The target is a helix-turn-helix domain-containing protein from Streptomyces, possibly just one domain of it.

Target sequence: MTEVARSPLGPAGNNVRRNIRRLREQRRWSYRDMEERLARAGRAIPVVALSAIDAGERHVDVDDLVALAAAFGLTPGELLEPPADCETCHGAPPPGFMCMECETSGGRNAPTSVRDMR

Starting nanobody, numbered sequentially along the chain: EVQLVESGGGLVQAGGSLRLSCVASGIGANTDHMAWYRQPPGNERDWVATIVEGYTLYADSVKGRFTVSRDNAKNTLYLQMNSLEPEDTATYYCWDILGDIWGQGTLVTVSS

Backbone model:
Amino acid sequence: MTEVARSPLGPAGNNVRRNIRRLREQRRWSYRDMEERLARAGRAIPVVALSAIDAGERHVDVDDLVALAAAFGLTPGELLEPPADCETCHGAPPPGFMCMECETSGGRNAPTSVRDMR
Amino acid sequence: EVQLVESGGGLVQAGGSLRLSCVASGIGANTDHMAWYRQPPGNERDWVATIVEGYTLYADSVKGRFTVSRDNAKNTLYLQMNSLEPEDTATYYCWDILGDIWGQGTLVTVSS
């Protein structure tokens, strides 16, 4: 039985993985928090899959990328860029802010869905 | 403060088409991170489509029939609805994802 070999992450895939980890940790979001925000953007990514993305075990496809950009309030391009190596913000300004030194955007939190939709 | 106003709803026969508009206004208004939702009578709001800078996602139930577009000069988001079906009957809302701001809604009724 032959299975398709899992491709290693390239530089772009690793940039996205590192940016997602950085943003989630700074915002202190659980994987469940991410799942809920992604569902509101129309593309739920289950907790198990989000954990696998963080570990480098699952790739982020382009539709995942759009939903992640929506959840963090960034563009897909911003998620693809290498994390900034900035002495001021360390690539992680707070949500709603942009670092004045390196111009990295902190994005913004998308709201959770259940209570706000009623 | 940002405000969203939907328009273009109405009564249409099954198989017909309708274009909804969502105008964003106020200081800081833009249409960069937006979504369309709909609420069928007596039901919860359902996701229809999301747009981030021009990249789009669609619910499976509308894929191929609905198209989201933007006019940046007018800060307006559009939803083109083709091949409408009675199950598309709902109040349609645009949602500013980052600001968590909803419009008032516009009613679409699709008769069989």

Every structure and outcome here was computed, and none was measured.

## Round 1: T50I/L98I

With T50I/L98I, computed binding went down sharply, and the starting nanobody remained the working design. The binder's Thr50, in CDR2, had hydrogen-bonded to the backbone of target Ala41, while Leu98, in CDR3, had rested against target Gly73 and Arg108. The variant had no reliable placement on the target. Isoleucine lacks threonine's hydroxyl, a plausible cost, but either mutation could have been responsible.

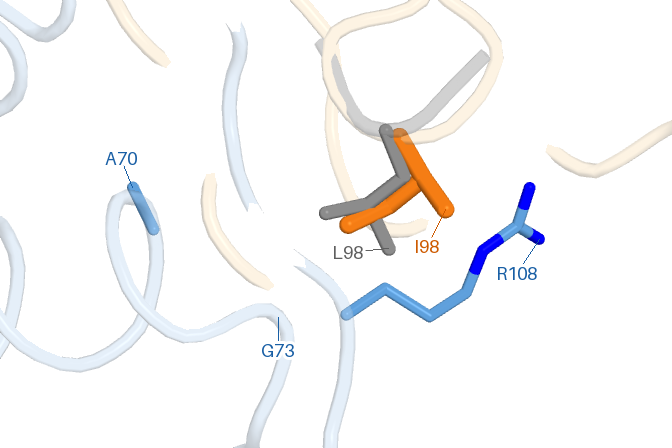
L98I overlaid on the earlier pose near Ala70, Gly73 and Arg108, with the old side chain gray, the new one orange and target residues blue. Here and below, any dashes link polar atoms that lie close in one sampled model; the text counts only contacts that most of the models share.

## Round 2: Y55H/D100T

Y55H/D100T ranked far lower. The binder's Tyr55, in CDR2, had lain against target Val66 and Pro76, and Asp100, in CDR3, against target Pro111. Histidine offers less nonpolar surface and threonine removes a charge, but with no trustworthy complex, their effects could not be separated.

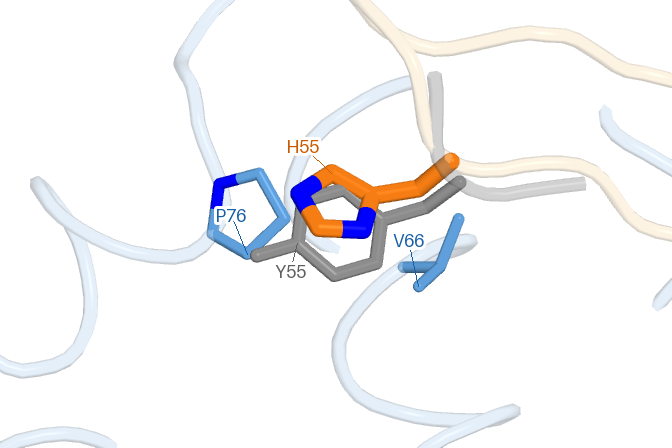
Y55H beside target Val66 and Pro76.

## Round 3: H33Y/E53T

Computed binding fell steeply with H33Y/E53T. In the binder's CDR1, His33 had touched target Gly73 and hydrogen-bonded to the Leu74 backbone, while CDR2's Glu53 had met target Thr75. The variant's position was uncertain. The longer tyrosine may have spoiled the hydrogen bond, or threonine may have suited Thr75 poorly.

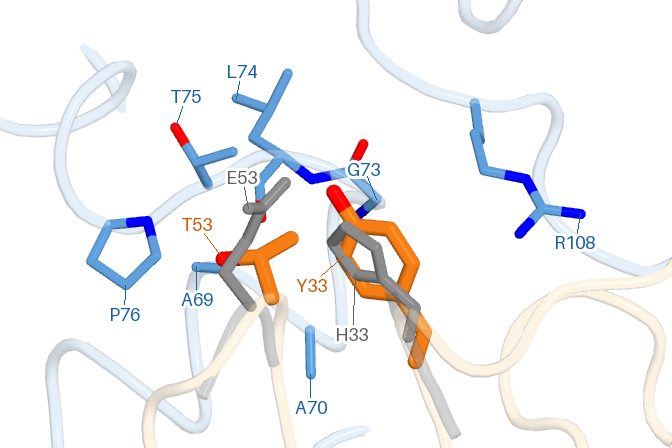
H33Y/E53T with target residues including Gly73, Leu74 and Thr75.

## Round 4: L57F

L57F alone ranked far below the working design. The binder's Leu57, in CDR2, had nestled against Asp63, Val66 and Ala67 on a target helix. Phenylalanine kept the hydrophobic character yet gave no dependable pose, suggesting that its rigid ring was too bulky there.

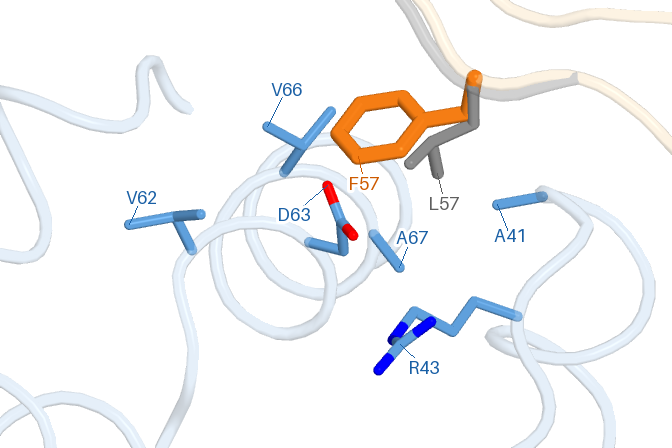
L57F overlaid on the earlier pose near target Asp63, Val66 and Ala67.

## Round 5: E53F/L98V

Computed binding went up with E53F/L98V, which became the working design. The binder's Phe53 met target Thr75 as glutamate had, perhaps benefiting from an uncharged ring against the threonine methyl group. The shorter Val98 only grazed target Gly73 and no longer reached Arg108. The binder's framework residues Arg45 and Trp102 also lost touch with target Met117. Contacts alone did not explain the gain, and neither mutation could be credited separately.

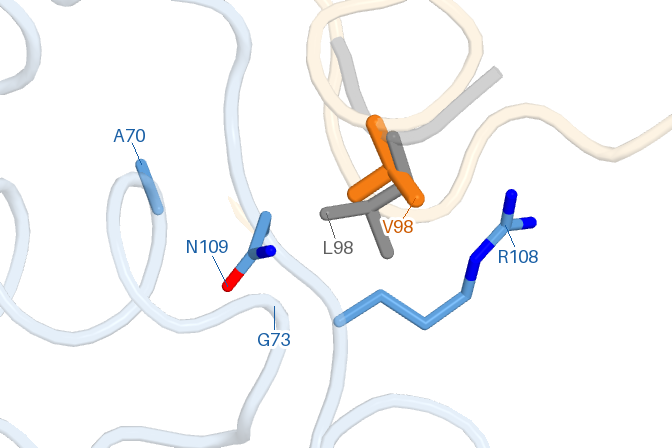
L98V near target Ala70, Gly73, Arg108 and Asn109.

## Round 6: F53D/L57I

F53D/L57I ranked much lower, and no credible binding arrangement emerged. Aspartate replaced the binder's ring at target Thr75 with a short, charged group, while isoleucine moved the branch point of the side chain facing target Asp63, Val66 and Ala67. This pair could not show which change mattered.

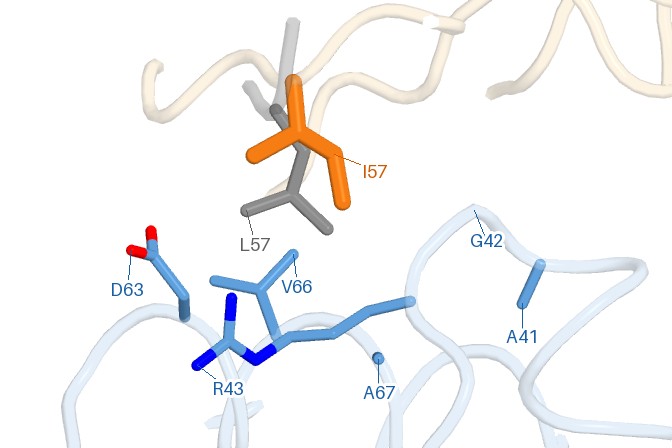
L57I with target residues including Arg43, Asp63, Val66 and Ala67.

## Round 7: F53V

F53V sent computed binding far down, leaving the complex poorly defined. Both glutamate and phenylalanine at this binder position had reached target Thr75. Valine is hydrophobic but shorter than either, so reach may have mattered more than hydrophobicity alone.

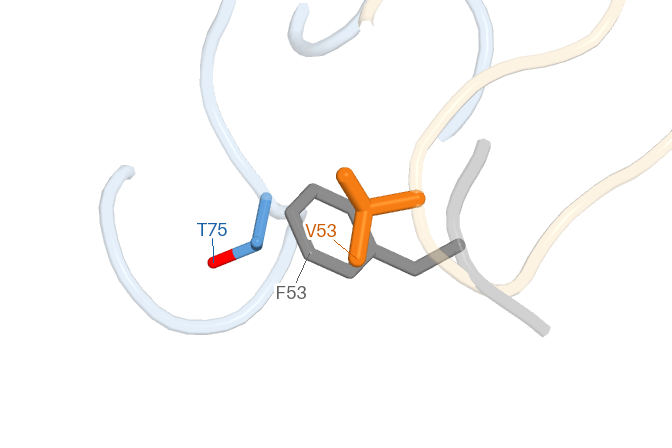
F53V beside target Thr75.

## Round 8: N30R/Y55F

A large drop in rank followed N30R/Y55F. The binder's Asn30, in CDR1, had made no lasting target contact, and phenylalanine retained the ring that had faced target Val66 and Pro76. Even so, the variant could not be placed reliably. The missing hydroxyl or the added positive charge may have mattered, but the old contacts offered no explanation.

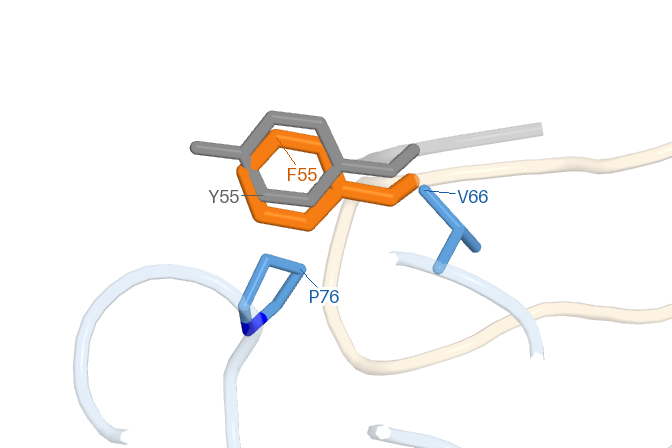
Y55F beside target Val66 and Pro76.

## Round 9: Y55M/I97E

Y55M/I97E ranked far lower and yielded no convincing pose. Methionine exchanged the binder's flat ring at target Val66 and Pro76 for a flexible chain. Glutamate put a charge where Ile97, in CDR3, had touched target Ala70 in the working design. Either could have disrupted a nonpolar contact.

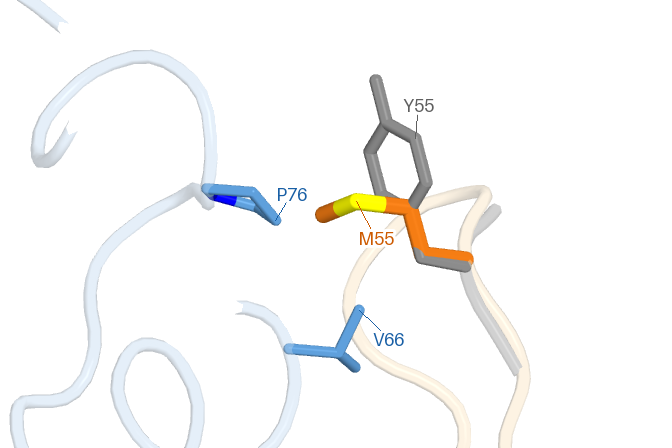
Y55M overlaid on the earlier pose near target Val66 and Pro76.

## Round 10: F53R/I97T

Under F53R/I97T, computed binding went down heavily. The binder's Phe53 and Ile97 had supplied nonpolar surfaces to target Thr75 and Ala70, respectively. Both replacements were more polar, a possible cause, though the uncertain structure left their individual roles open.

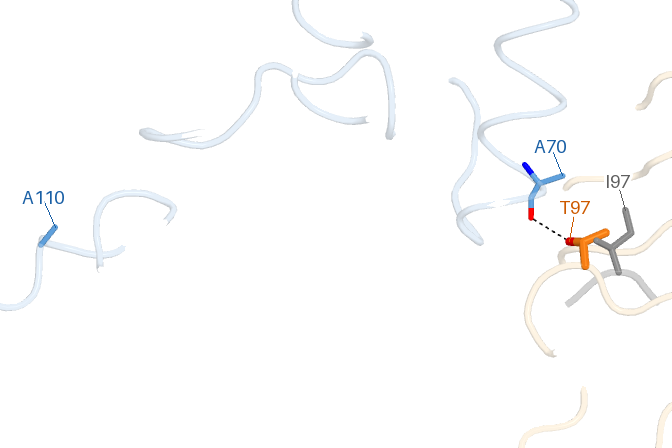
I97T near target Ala70 and Ala110.

## Round 11: T50S

T50S by itself ranked well below the working design, by a large margin. Serine retained a hydroxyl that could in principle bond to the target's Ala41 backbone, yet the binder found no reliable position. Threonine's methyl group may have oriented that hydroxyl or filled a small space nearby.

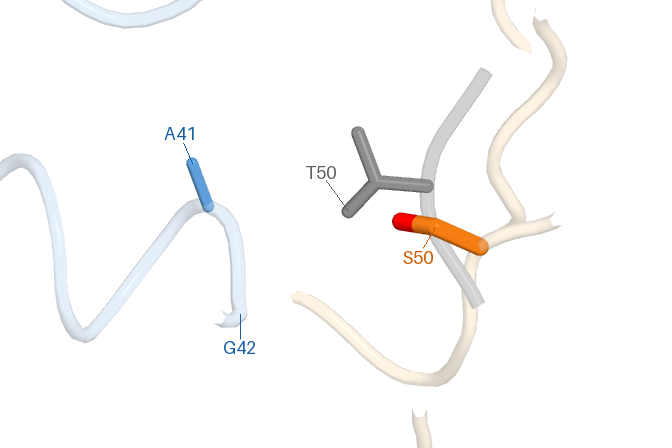
T50S beside target Ala41 and Gly42.

## Round 12: D32N/F53Y

D32N/F53Y ranked higher and was carried forward as the working design. Binder position 32, in CDR1, made no persistent target contact before or after losing its negative charge. Tyr53 kept a ring against target Thr75 and added a hydroxyl, with no new hydrogen bond evident. The contacts revealed neither the reason for the gain nor which mutation produced it.

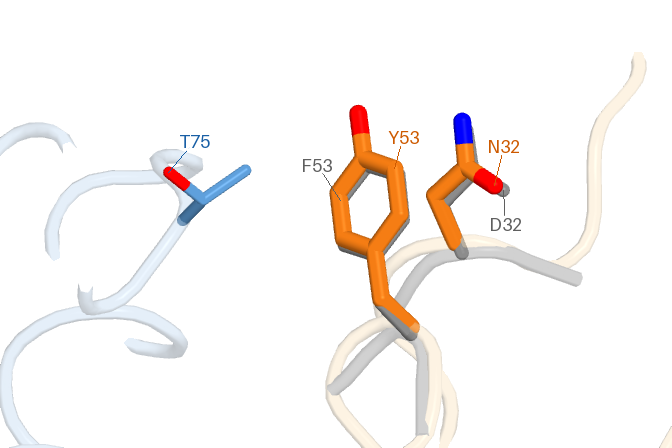
D32N/F53Y with target Thr75.

## Round 13: L57S

Computed binding dropped a long way with L57S, and the pose became unreliable. The small, polar serine probably could not replace the binder leucine's packing against target Asp63, Val66 and Ala67. Together with L57F, this suggested a need for a medium-sized nonpolar side chain.

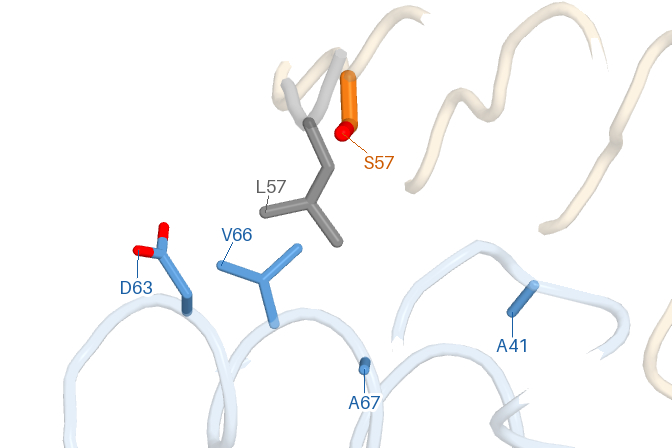
L57S near target Ala41, Asp63, Val66 and Ala67.

## Round 14: L57I

L57I left computed binding essentially unchanged, so the working design kept leucine. The binder's Ile57 still touched target Asp63 and Val66, and traded Ala67 for Arg43. Matching leucine's size and hydrophobicity apparently sufficed. This pointed to F53D as the likelier problem in round 6, although the background had since changed.

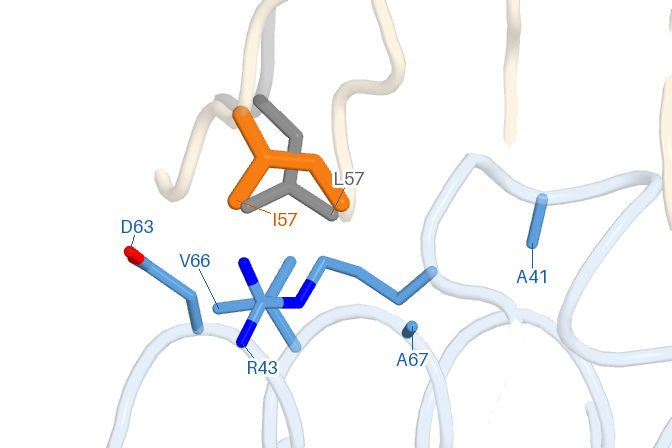
L57I near target Ala41, Arg43, Asp63, Val66 and Ala67.

## Round 15: W95Y

With W95Y, computed binding went up, giving a new working design. Tyrosine in the binder's CDR3 lay against target Arg40, as tryptophan had, and the added contacts appeared elsewhere. The binder's framework Tyr37 gained a hydrogen bond to the target's Ala39 backbone, Thr50 now packed against target Ala41, and the Ile97 backbone hydrogen-bonded to target Arg40. The smaller ring may have let the binder settle closer to this helix end.

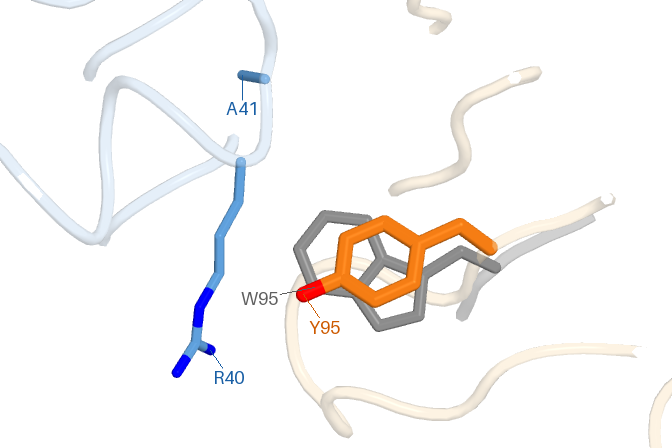
W95Y beside target Arg40 and Ala41.

## Round 16: T50Y/Y55S

T50Y/Y55S ranked far lower, with no dependable complex. The binder's Thr50 had both packed against and hydrogen-bonded to target Ala41, a spot that tyrosine may have crowded. Serine also removed the ring covering target Val66 and Pro76, so the loss could have come from either site.

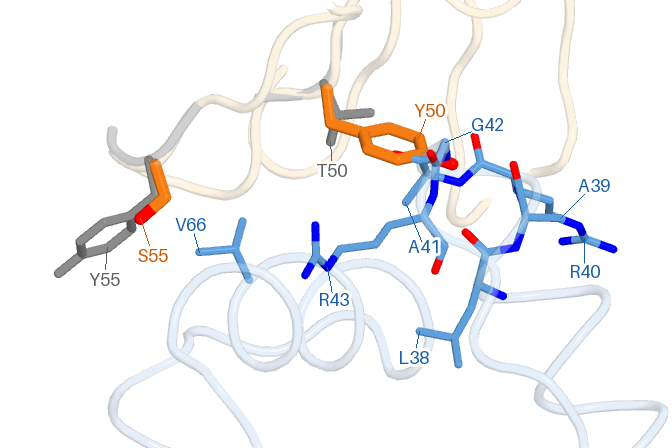
T50Y/Y55S overlaid on the earlier pose near target residues including Arg40, Ala41, Gly42 and Val66.

The best design overall came from round 15 and carried D32N/E53Y/W95Y/L98V. It ranked far higher than the start, with a moderately confident predicted interface.

Final sequence: EVQLVESGGGLVQAGGSLRLSCVASGIGANTNHMAWYRQPPGNERDWVATIVYGYTLYADSVKGRFTVSRDNAKNTLYLQMNSLEPEDTATYYCYDIVGDIWGQGTLVTVSS

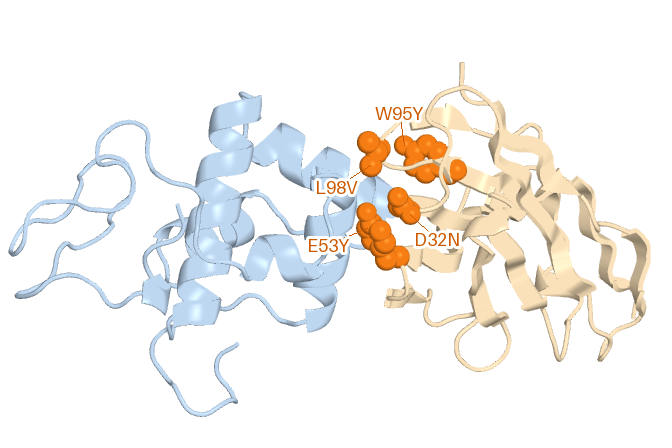
The final complex, with the target pale blue, the binder pale orange and side chains that differ from the start as orange spheres.

The predictions favored a close fit around target Ala39 to Gly42. The binder's Tyr37, Trp47 and Thr50 hydrogen-bonded to the backbone there, while Tyr95, Ile97 and a salt bridge from Asp100 engaged target Arg40. Single mutations supported tyrosine over tryptophan at binder position 95, and threonine over serine at 50.

Along the target helix from Asp63 to Ala70, the predictions favored medium-sized aliphatic binder residues: Val52, Ile97, and leucine or isoleucine at 57. In the following loop, the binder's His33 bonded to the target's Leu74 backbone, and the higher-ranked designs set an aromatic ring at 53 against target Thr75. The binder's Tyr55 covered target Val66 and Pro76, and every replacement ranked lower, though always alongside another mutation. Contacts with the target's tail, from Arg108 onward, appeared dispensable.

The clearest binder changes to avoid, on these predictions, were serine at 50, valine at 53, and phenylalanine or serine at 57. Paired mutations gave weaker warnings against replacing His33 or making position 97 polar.